# Substitutions in a minibinder against an actinomycete cupin

The binder covers a surface of an actinomycete cupin made of β-strands and neighbouring loops, where hydrophobic side chains lie among charged and polar ones. The starting design is a 75-residue minibinder that meets this surface with both helices and strands. All structures and effects on binding described here are computed rather than measured.

Target sequence: MTGHHDPVALPGLAAELLAEARRQDSRRAARTVASRSSQRATVIALAEGADLGKHDAPPAATLQVLSGKARLETADQAWELGSGDLLPIPPERHGLHAVTDTVVLLTVALR

Starting binder sequence: GEEEEEEVKEEVKKIVRQAMKENDMDVAEVFEKYYDELKAKIEEVFGEDGVIDFYVWRKGNEIRVSILAGAEARR

Co-folded model of the target and the binder:
């Protein structure tokens, strides 16, 4: 699982995962591209209208929108996000909704 | 639903604590080494394609678990 040191071509992977997401009943596809010690990075594709359910925030995380438009929601707030945006994830339960076909990079630190 | 999710989170925490004690490992070492076993436990409740990822870490004396999923835990 760990020790992967080859570069990841994110534009190509994002396109691949989005095509997969469109074919899935879940309308989601993901691939963890880095996993070492206390760091994980996962590319997540969501076809338009798909959701990630609310979950607890890990100790530190950022969400970068590689393409598309998405909305990150907590109980009291929402953030509208577009391609190129990076959001430090709030320290609350949150979910993500794909307003359009969307691909994001989620990077998590567990320390 | 929520009850099943909390139950599997508690199961994961128990497995992690036991592995930490039995192997003299910290939480990060257990999470990395036992990732597949822990994910399989979570998938028993969320379905095989229902889990994008999950995270385990320590906060003080507590073991914390967060599950990244689009599907709800099965009843």
């Amino acid at each position: 699982m760990t020790g992967h040191h080859d570069p990841v071509a994110l534009p190509g992977l994002a396109a691949e995962l989005l095509a997969e997401a469109r074919r899935q009943d879940s309308r989601r596809a993901a691939r963890t591209v880095a996993s070492r010690s206390s760091q994980r990075a996962t590319v997540i594709a969501l076809a338009e209208g798909a959701d990630l359910g609310k979950h607890d925030a890990p100790p530190a995380a950022t969400l970068q929108v590689l393409s598309g438009k998405a909305r990150l929601e907590t109980a009291d707030q929402a953030w509208e996000l577009g391609s190129g945006d990076l959001l430090p994830i709030p320290p609350e339960r949150h979910g993500l909704h794909a307003v359009t076909d969307t691909v994001v990079l989620l990077t998590v630190a567990l320390r | 639903g929520e009850e099943e999710e909390e139950e599997v989170k508690e199961e994961v925490k128990k497995i992690v604590r036991q592995a930490m004690k039995e192997n003299d490992m910290d939480v990060a070492e257990v999470f990395e080494k036992y990732y597949d076993e822990l994910k399989a436990k979570i998938e028993e409740v969320f379905g095989e394609d229902g889990v994008i990822d999950f995270y385990v870490w320590r906060k003080g004396n507590e073991i914390r678990v967060s599950i990244l999923a689009g599907a709800e835990a099965r009843r």

Each variant is made from the running best, initially the starting design. Residues belong to the binder unless identified as the target's.

(1) On this prediction, D36N would make binding essentially no different. Neither Asp36 nor Asn36, in helix 2, keeps a steady contact with the target, so the charge here appears unimportant. The starting design remains the running best.

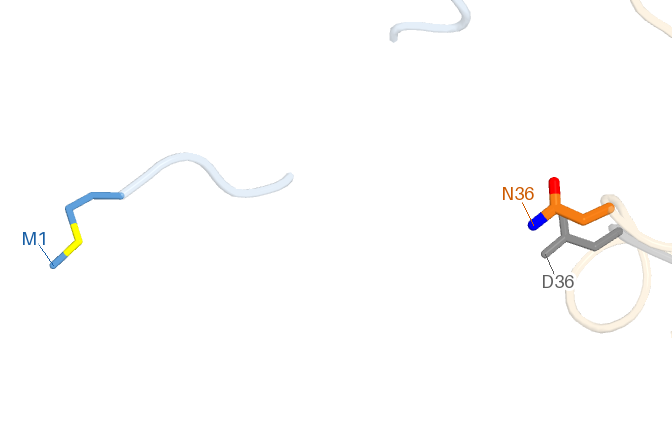
D36N with target Met1, showing the old side chain in gray, the new one in orange and the target in blue. Here and below, any dashes link polar atoms that lie close in one sampled model; the discussion ignores those that don't recur across predictions.

(2) Variant I52R behaves in the model as a compromised binder. Ile52, in strand 1, rests against target Ala30 and Ile44. Arginine hydrogen-bonds to target Ser26 but leaves target Ile44 and brings its positive charge near target Arg28. The backbone bond from Ala69 to target Gly53 also disappears. Repulsion and poorer hydrophobic packing probably outweigh the new polar contacts, and Ile52 stays.

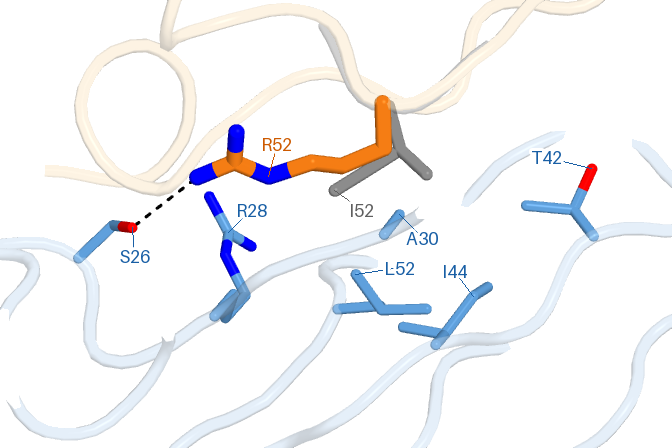
I52R with target Ser26, Arg28, Ala30, Thr42, Ile44 and Leu52.

(3) For the Y55F and L68I variant, we'd expect binding on par with the running best's. In strand 1, Phe55 keeps the tyrosine's contacts with target Arg40, Val108 and Leu110 and adds target Pro58 and Leu106. In strand 2, Ile68 meets target Leu52 and His55, as leucine does. These conservative substitutions preserve the hydrophobic contacts, but neither is carried forward.

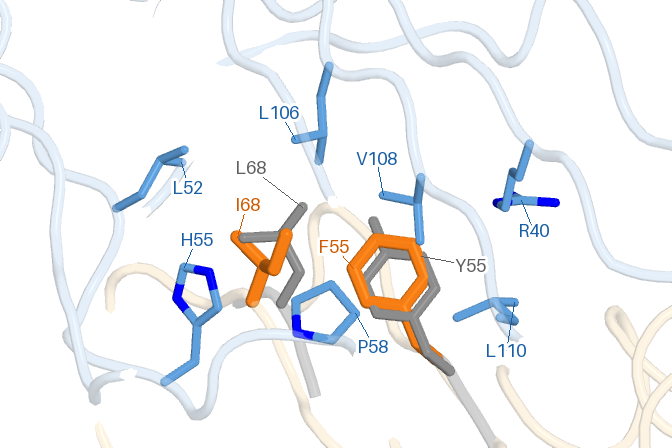
Y55F and L68I with target Arg40, Leu52, His55, Pro58, Leu106, Val108 and Leu110.

(4) For the D53S and G70K variant, predicted affinity relative to the running best falls. Ser53, in strand 1, cannot form the aspartate's salt bridge to target Arg40. Loop residue Lys70 gains a backbone hydrogen bond to target Arg28, which glycine only grazes, while Ala69 loses its bond to target Gly53. The missing salt bridge is a plausible cause, though it is not isolated. Both substitutions are dropped.

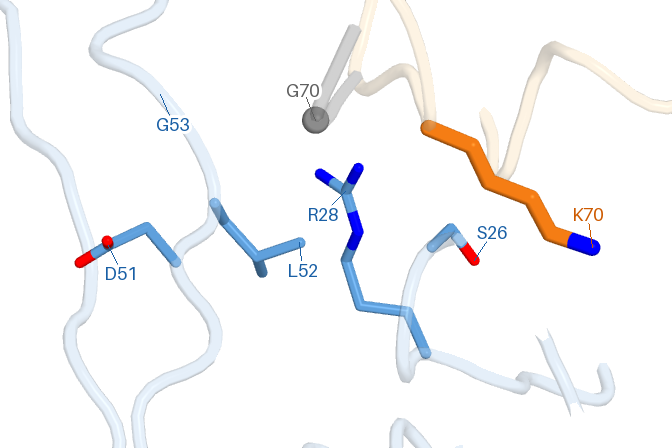
G70K with target Ser26, Arg28, Asp51, Leu52 and Gly53.

(5) Consider Y55F alone. Relative to the running best, computed affinity is lowered. The ring again adds target Pro58 and Leu106 to its partners, so the contacts do not explain the loss. The tyrosine hydroxyl may matter, and L68I may have offset its removal in variant 3. Tyr55 is retained.

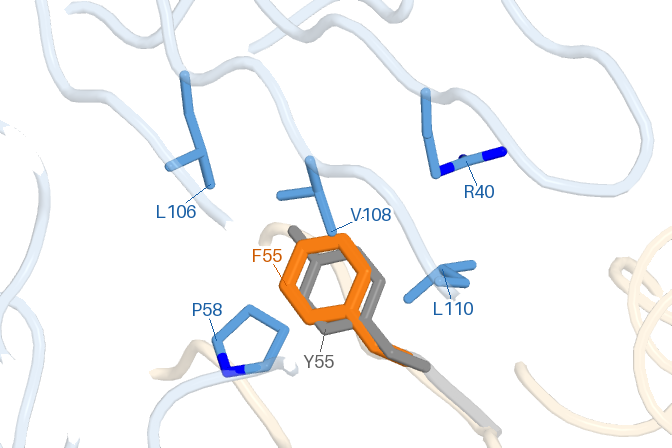
Y55F with target Arg40, Pro58, Leu106, Val108 and Leu110.

(6) K14R is expected to leave binding as is. This helix 1 substitution conserves the positive charge, and neither side chain engages the target steadily. It is not adopted.

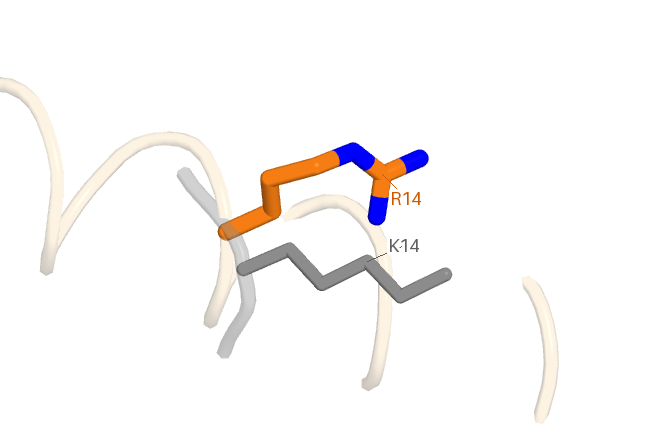
K14R, with no target residue near enough to be drawn.

(7) On this prediction, G50N would make binding stronger. Loop residue Gly50 only brushes target Arg28, whereas Asn50 hydrogen-bonds to it, a natural role for a neutral amide beside a guanidinium group. A salt bridge also appears between Glu5 and target Arg93 and may contribute. This variant becomes the running best.

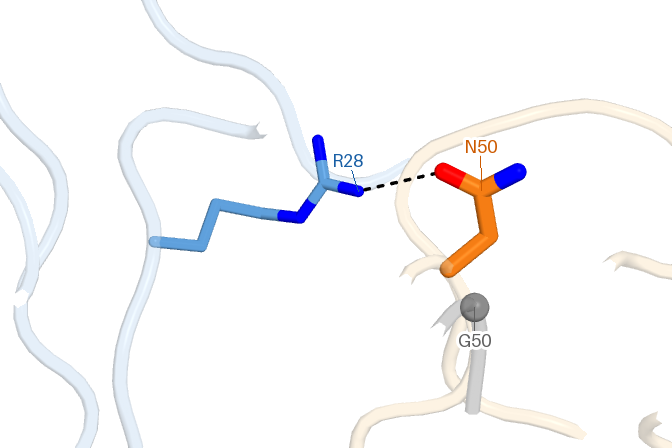
G50N with target Arg28.

(8) The F31A and A69L variant behaves in the model as a compromised binder. Phe31, in helix 2, lies against target Arg40 and Leu110, and alanine loses these contacts. Position 69, in strand 2, bonds to target Gly53 through its backbone with either side chain. Removal of the ring therefore seems the likelier cause, although the substitutions are not separated. Neither is kept.

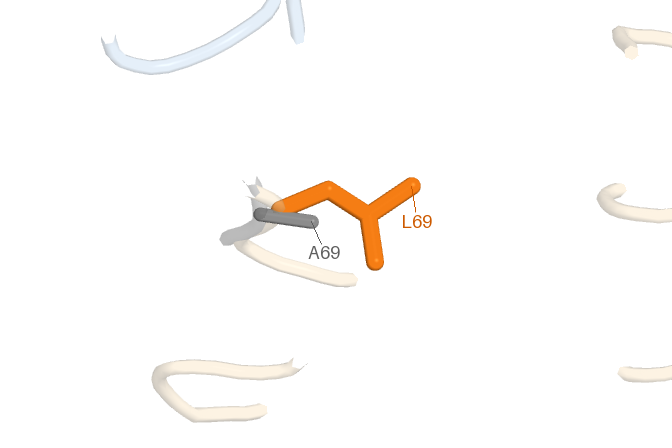
A69L, with no target residue near enough to be drawn.

(9) For the W57Y variant, we'd expect binding on par with the running best's. Trp57, in strand 1, spans target Pro58, Pro59 and Leu110, while the smaller tyrosine reaches only target Pro59. Some strand 2 contacts also lapse. An aromatic ring against that proline may be sufficient, but the running best keeps Trp57.

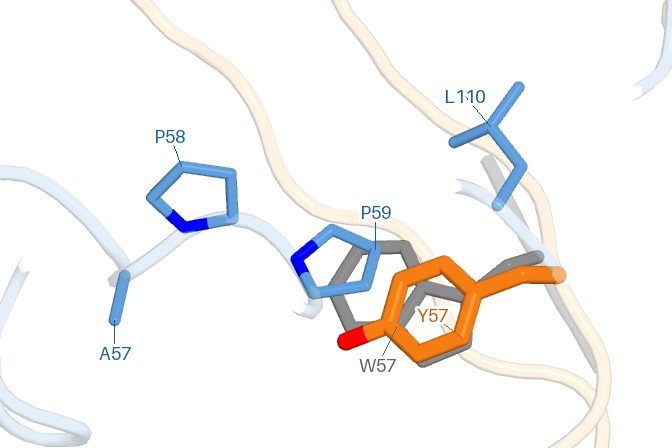
W57Y with target Ala57, Pro58, Pro59 and Leu110.

(10) For the A28V and E32Y variant, predicted affinity relative to the running best rises. Both sit in helix 2. Ala28 touches target Ser37, whereas Val28 reaches target Arg111. Glu32 has no steady partner, but Tyr32 lies against target Ser35, Ser37 and Leu110 and hydrogen-bonds to the backbone of target Ser37. Asp26 also gains a salt bridge to target Arg111. The pair probably helps by widening the interface, and both are carried forward.

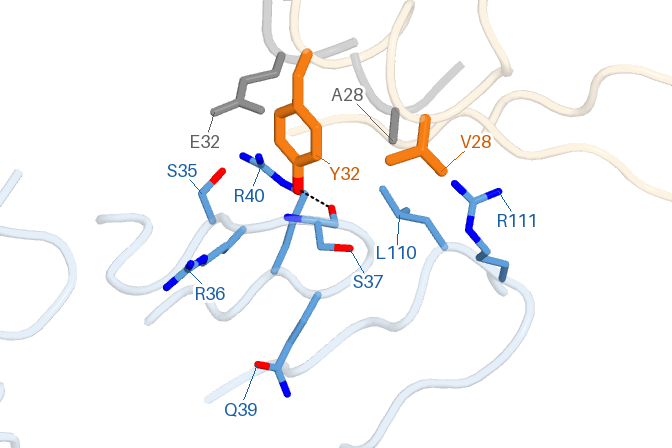
A28V and E32Y with target Ser35, Arg36, Ser37, Gln39, Arg40, Leu110 and Arg111.

(11) Consider Y55W. Relative to the running best, modelled affinity is lowered. The indole contacts target Pro58, Leu106, Val108 and Leu110 but gives up the tyrosine's contact with target Arg40. Together with variant 5, this suggests that the phenol's shape and polarity suit the site better than broader hydrophobic contact does. Tyr55 stays.

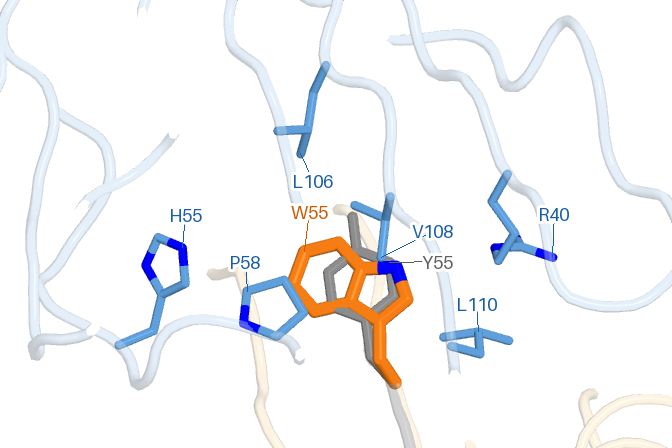
Y55W with target Arg40, His55, Pro58, Leu106, Val108 and Leu110.

(12) L68K and G70I together are expected to weaken binding greatly. The variant cannot be placed reliably on the target, so its contacts are unknown. In the running best, Leu68 sits against target Leu52 and His55, and Gly70 skims the adjacent surface. Lysine could put a charge into a hydrophobic contact, and isoleucine could crowd or strain the loop. Both are discarded.

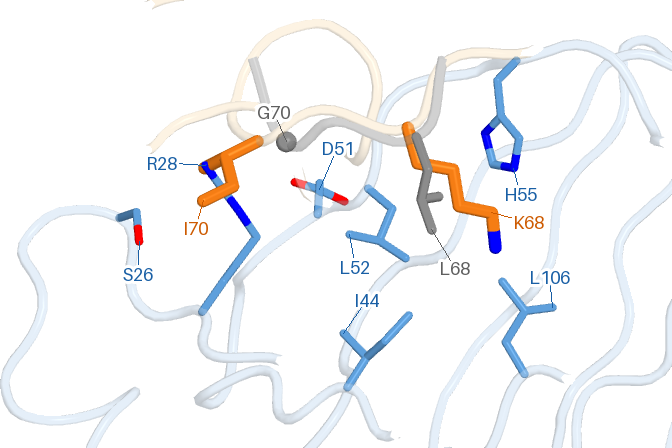
L68K and G70I laid onto the earlier design's pose, with target Ser26, Arg28, Ile44, Asp51, Leu52, His55 and Leu106.

(13) On this prediction, R74L would make binding stronger. Loop residue Arg74 has no steady target contact, and leucine makes only glancing contact with target Lys54. Nearby, however, Glu72 gains a salt bridge to target Arg28. The benefit may be indirect, with removal of a positive charge freeing the glutamate to face a basic patch. Leu74 joins the running best.

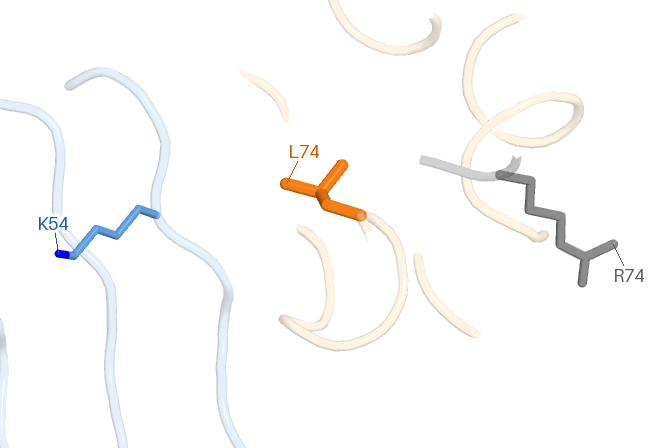
R74L with target Lys54, the old binder laid onto the new pose.

(14) The D53I and E72S variant behaves in the model as a severely compromised binder. Ile53 contacts target Thr42 in place of the salt bridge to target Arg40, and Ser72 loses the bridge to target Arg28. The individual effects are unresolved, but, as in variant 4, the result suggests that acidic partners for the target's arginines matter. Neither substitution is kept.

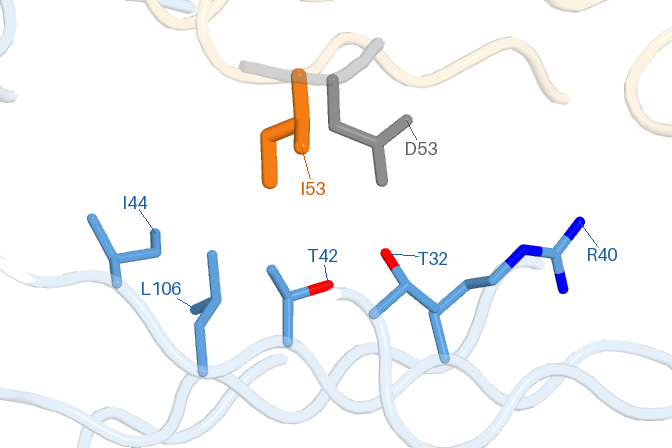
D53I with target Thr32, Arg40, Thr42, Ile44 and Leu106.

(15) For the Y32E variant, we'd expect binding on par with the running best's. Glutamate keeps the hydrogen bond to the backbone of target Ser37 but loses the tyrosine's contacts with target Ser35, Arg40 and Leu110. Tyr35 now bonds to target Arg40, perhaps compensating. This reversal suggests that Val28 may account for much of the gain in variant 10. The running best retains Tyr32.

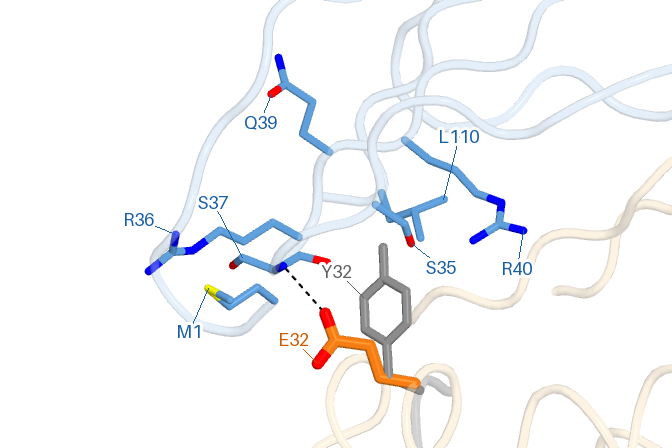
Y32E with target Met1, Ser35, Arg36, Ser37, Gln39, Arg40 and Leu110.

(16) For the W57K variant, computed affinity relative to the running best falls. Trp57 here covers target Ala57, Pro58 and Pro59, while lysine contacts only the last. Tyrosine is tolerated with that same reduced contact, so the loss probably reflects exchanging a flat aromatic face for a flexible, charged chain. Trp57 stays.

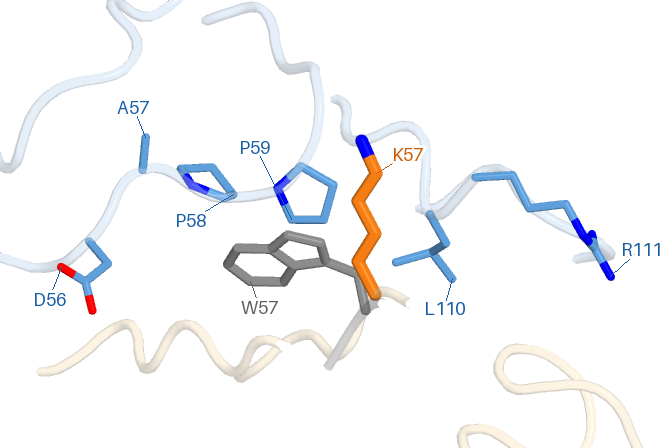
W57K with target Asp56, Ala57, Pro58, Pro59, Leu110 and Arg111.

(17) Y35Q is expected to leave binding as is. Tyr35, in helix 2, only skirts target Arg40, whereas glutamine hydrogen-bonds to it. Meanwhile Tyr32 shifts its contacts, leaving that arginine and losing its hydrogen bond to target Ser35. The gains and losses may cancel, and the substitution is not adopted.

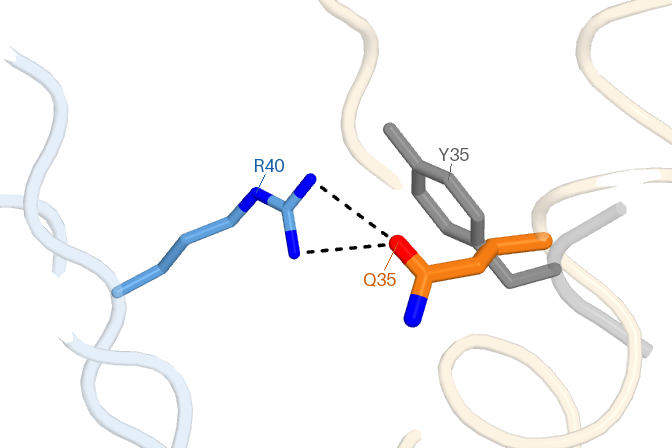
Y35Q with target Arg40.

The best design overall is variant 13, which carries A28V, E32Y, G50N and R74L. It is predicted to bind far better than the starting design, and its interface is modelled with confidence.

Final binder sequence: GEEEEEEVKEEVKKIVRQAMKENDMDVVEVFYKYYDELKAKIEEVFGEDNVIDFYVWRKGNEIRVSILAGAEALR

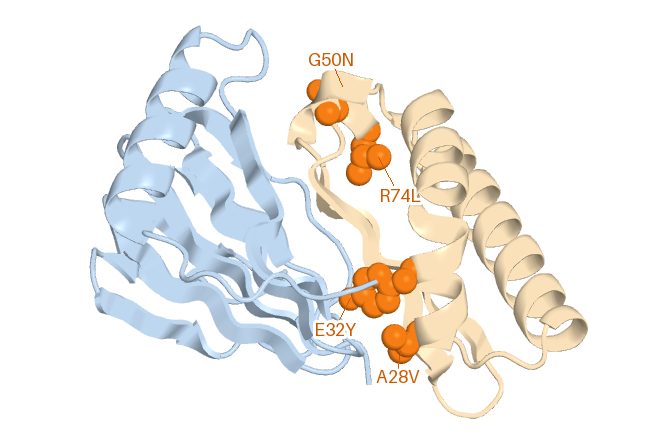
The final complex, with the target in pale blue, the binder in pale orange and side chains that differ from the start as orange spheres.

Against this target, the predictions favor a hydrophobic and aromatic core supported by partners for the target's arginines. In the core, Phe31 and Tyr55 meet target Arg40 and Leu110, Ile52 meets target Ile44, an aromatic residue at 57 covers target Pro59, and an aliphatic one at 68 meets target Leu52 and His55. The backbones of Ala69 and Ala71 pair with target Gly53 and Asp51.

The favored polar pattern places acids at 53, 72 and 26, facing target Arg40, Arg28 and Arg111 respectively, and an amide at 50, also facing target Arg28. Valine at 28 and leucine at 74 accompany better predicted binding, while positions 14, 32, 35 and 36 tolerate the alternatives tried. The predictions disfavor positive charge at 52, 57 or 74 and replacing Tyr55 alone with another aromatic residue. On the evidence of paired substitutions only, they also disfavor removing the acids at 53 and 72, truncating Phe31, and combining charge at 68 with bulk at 70.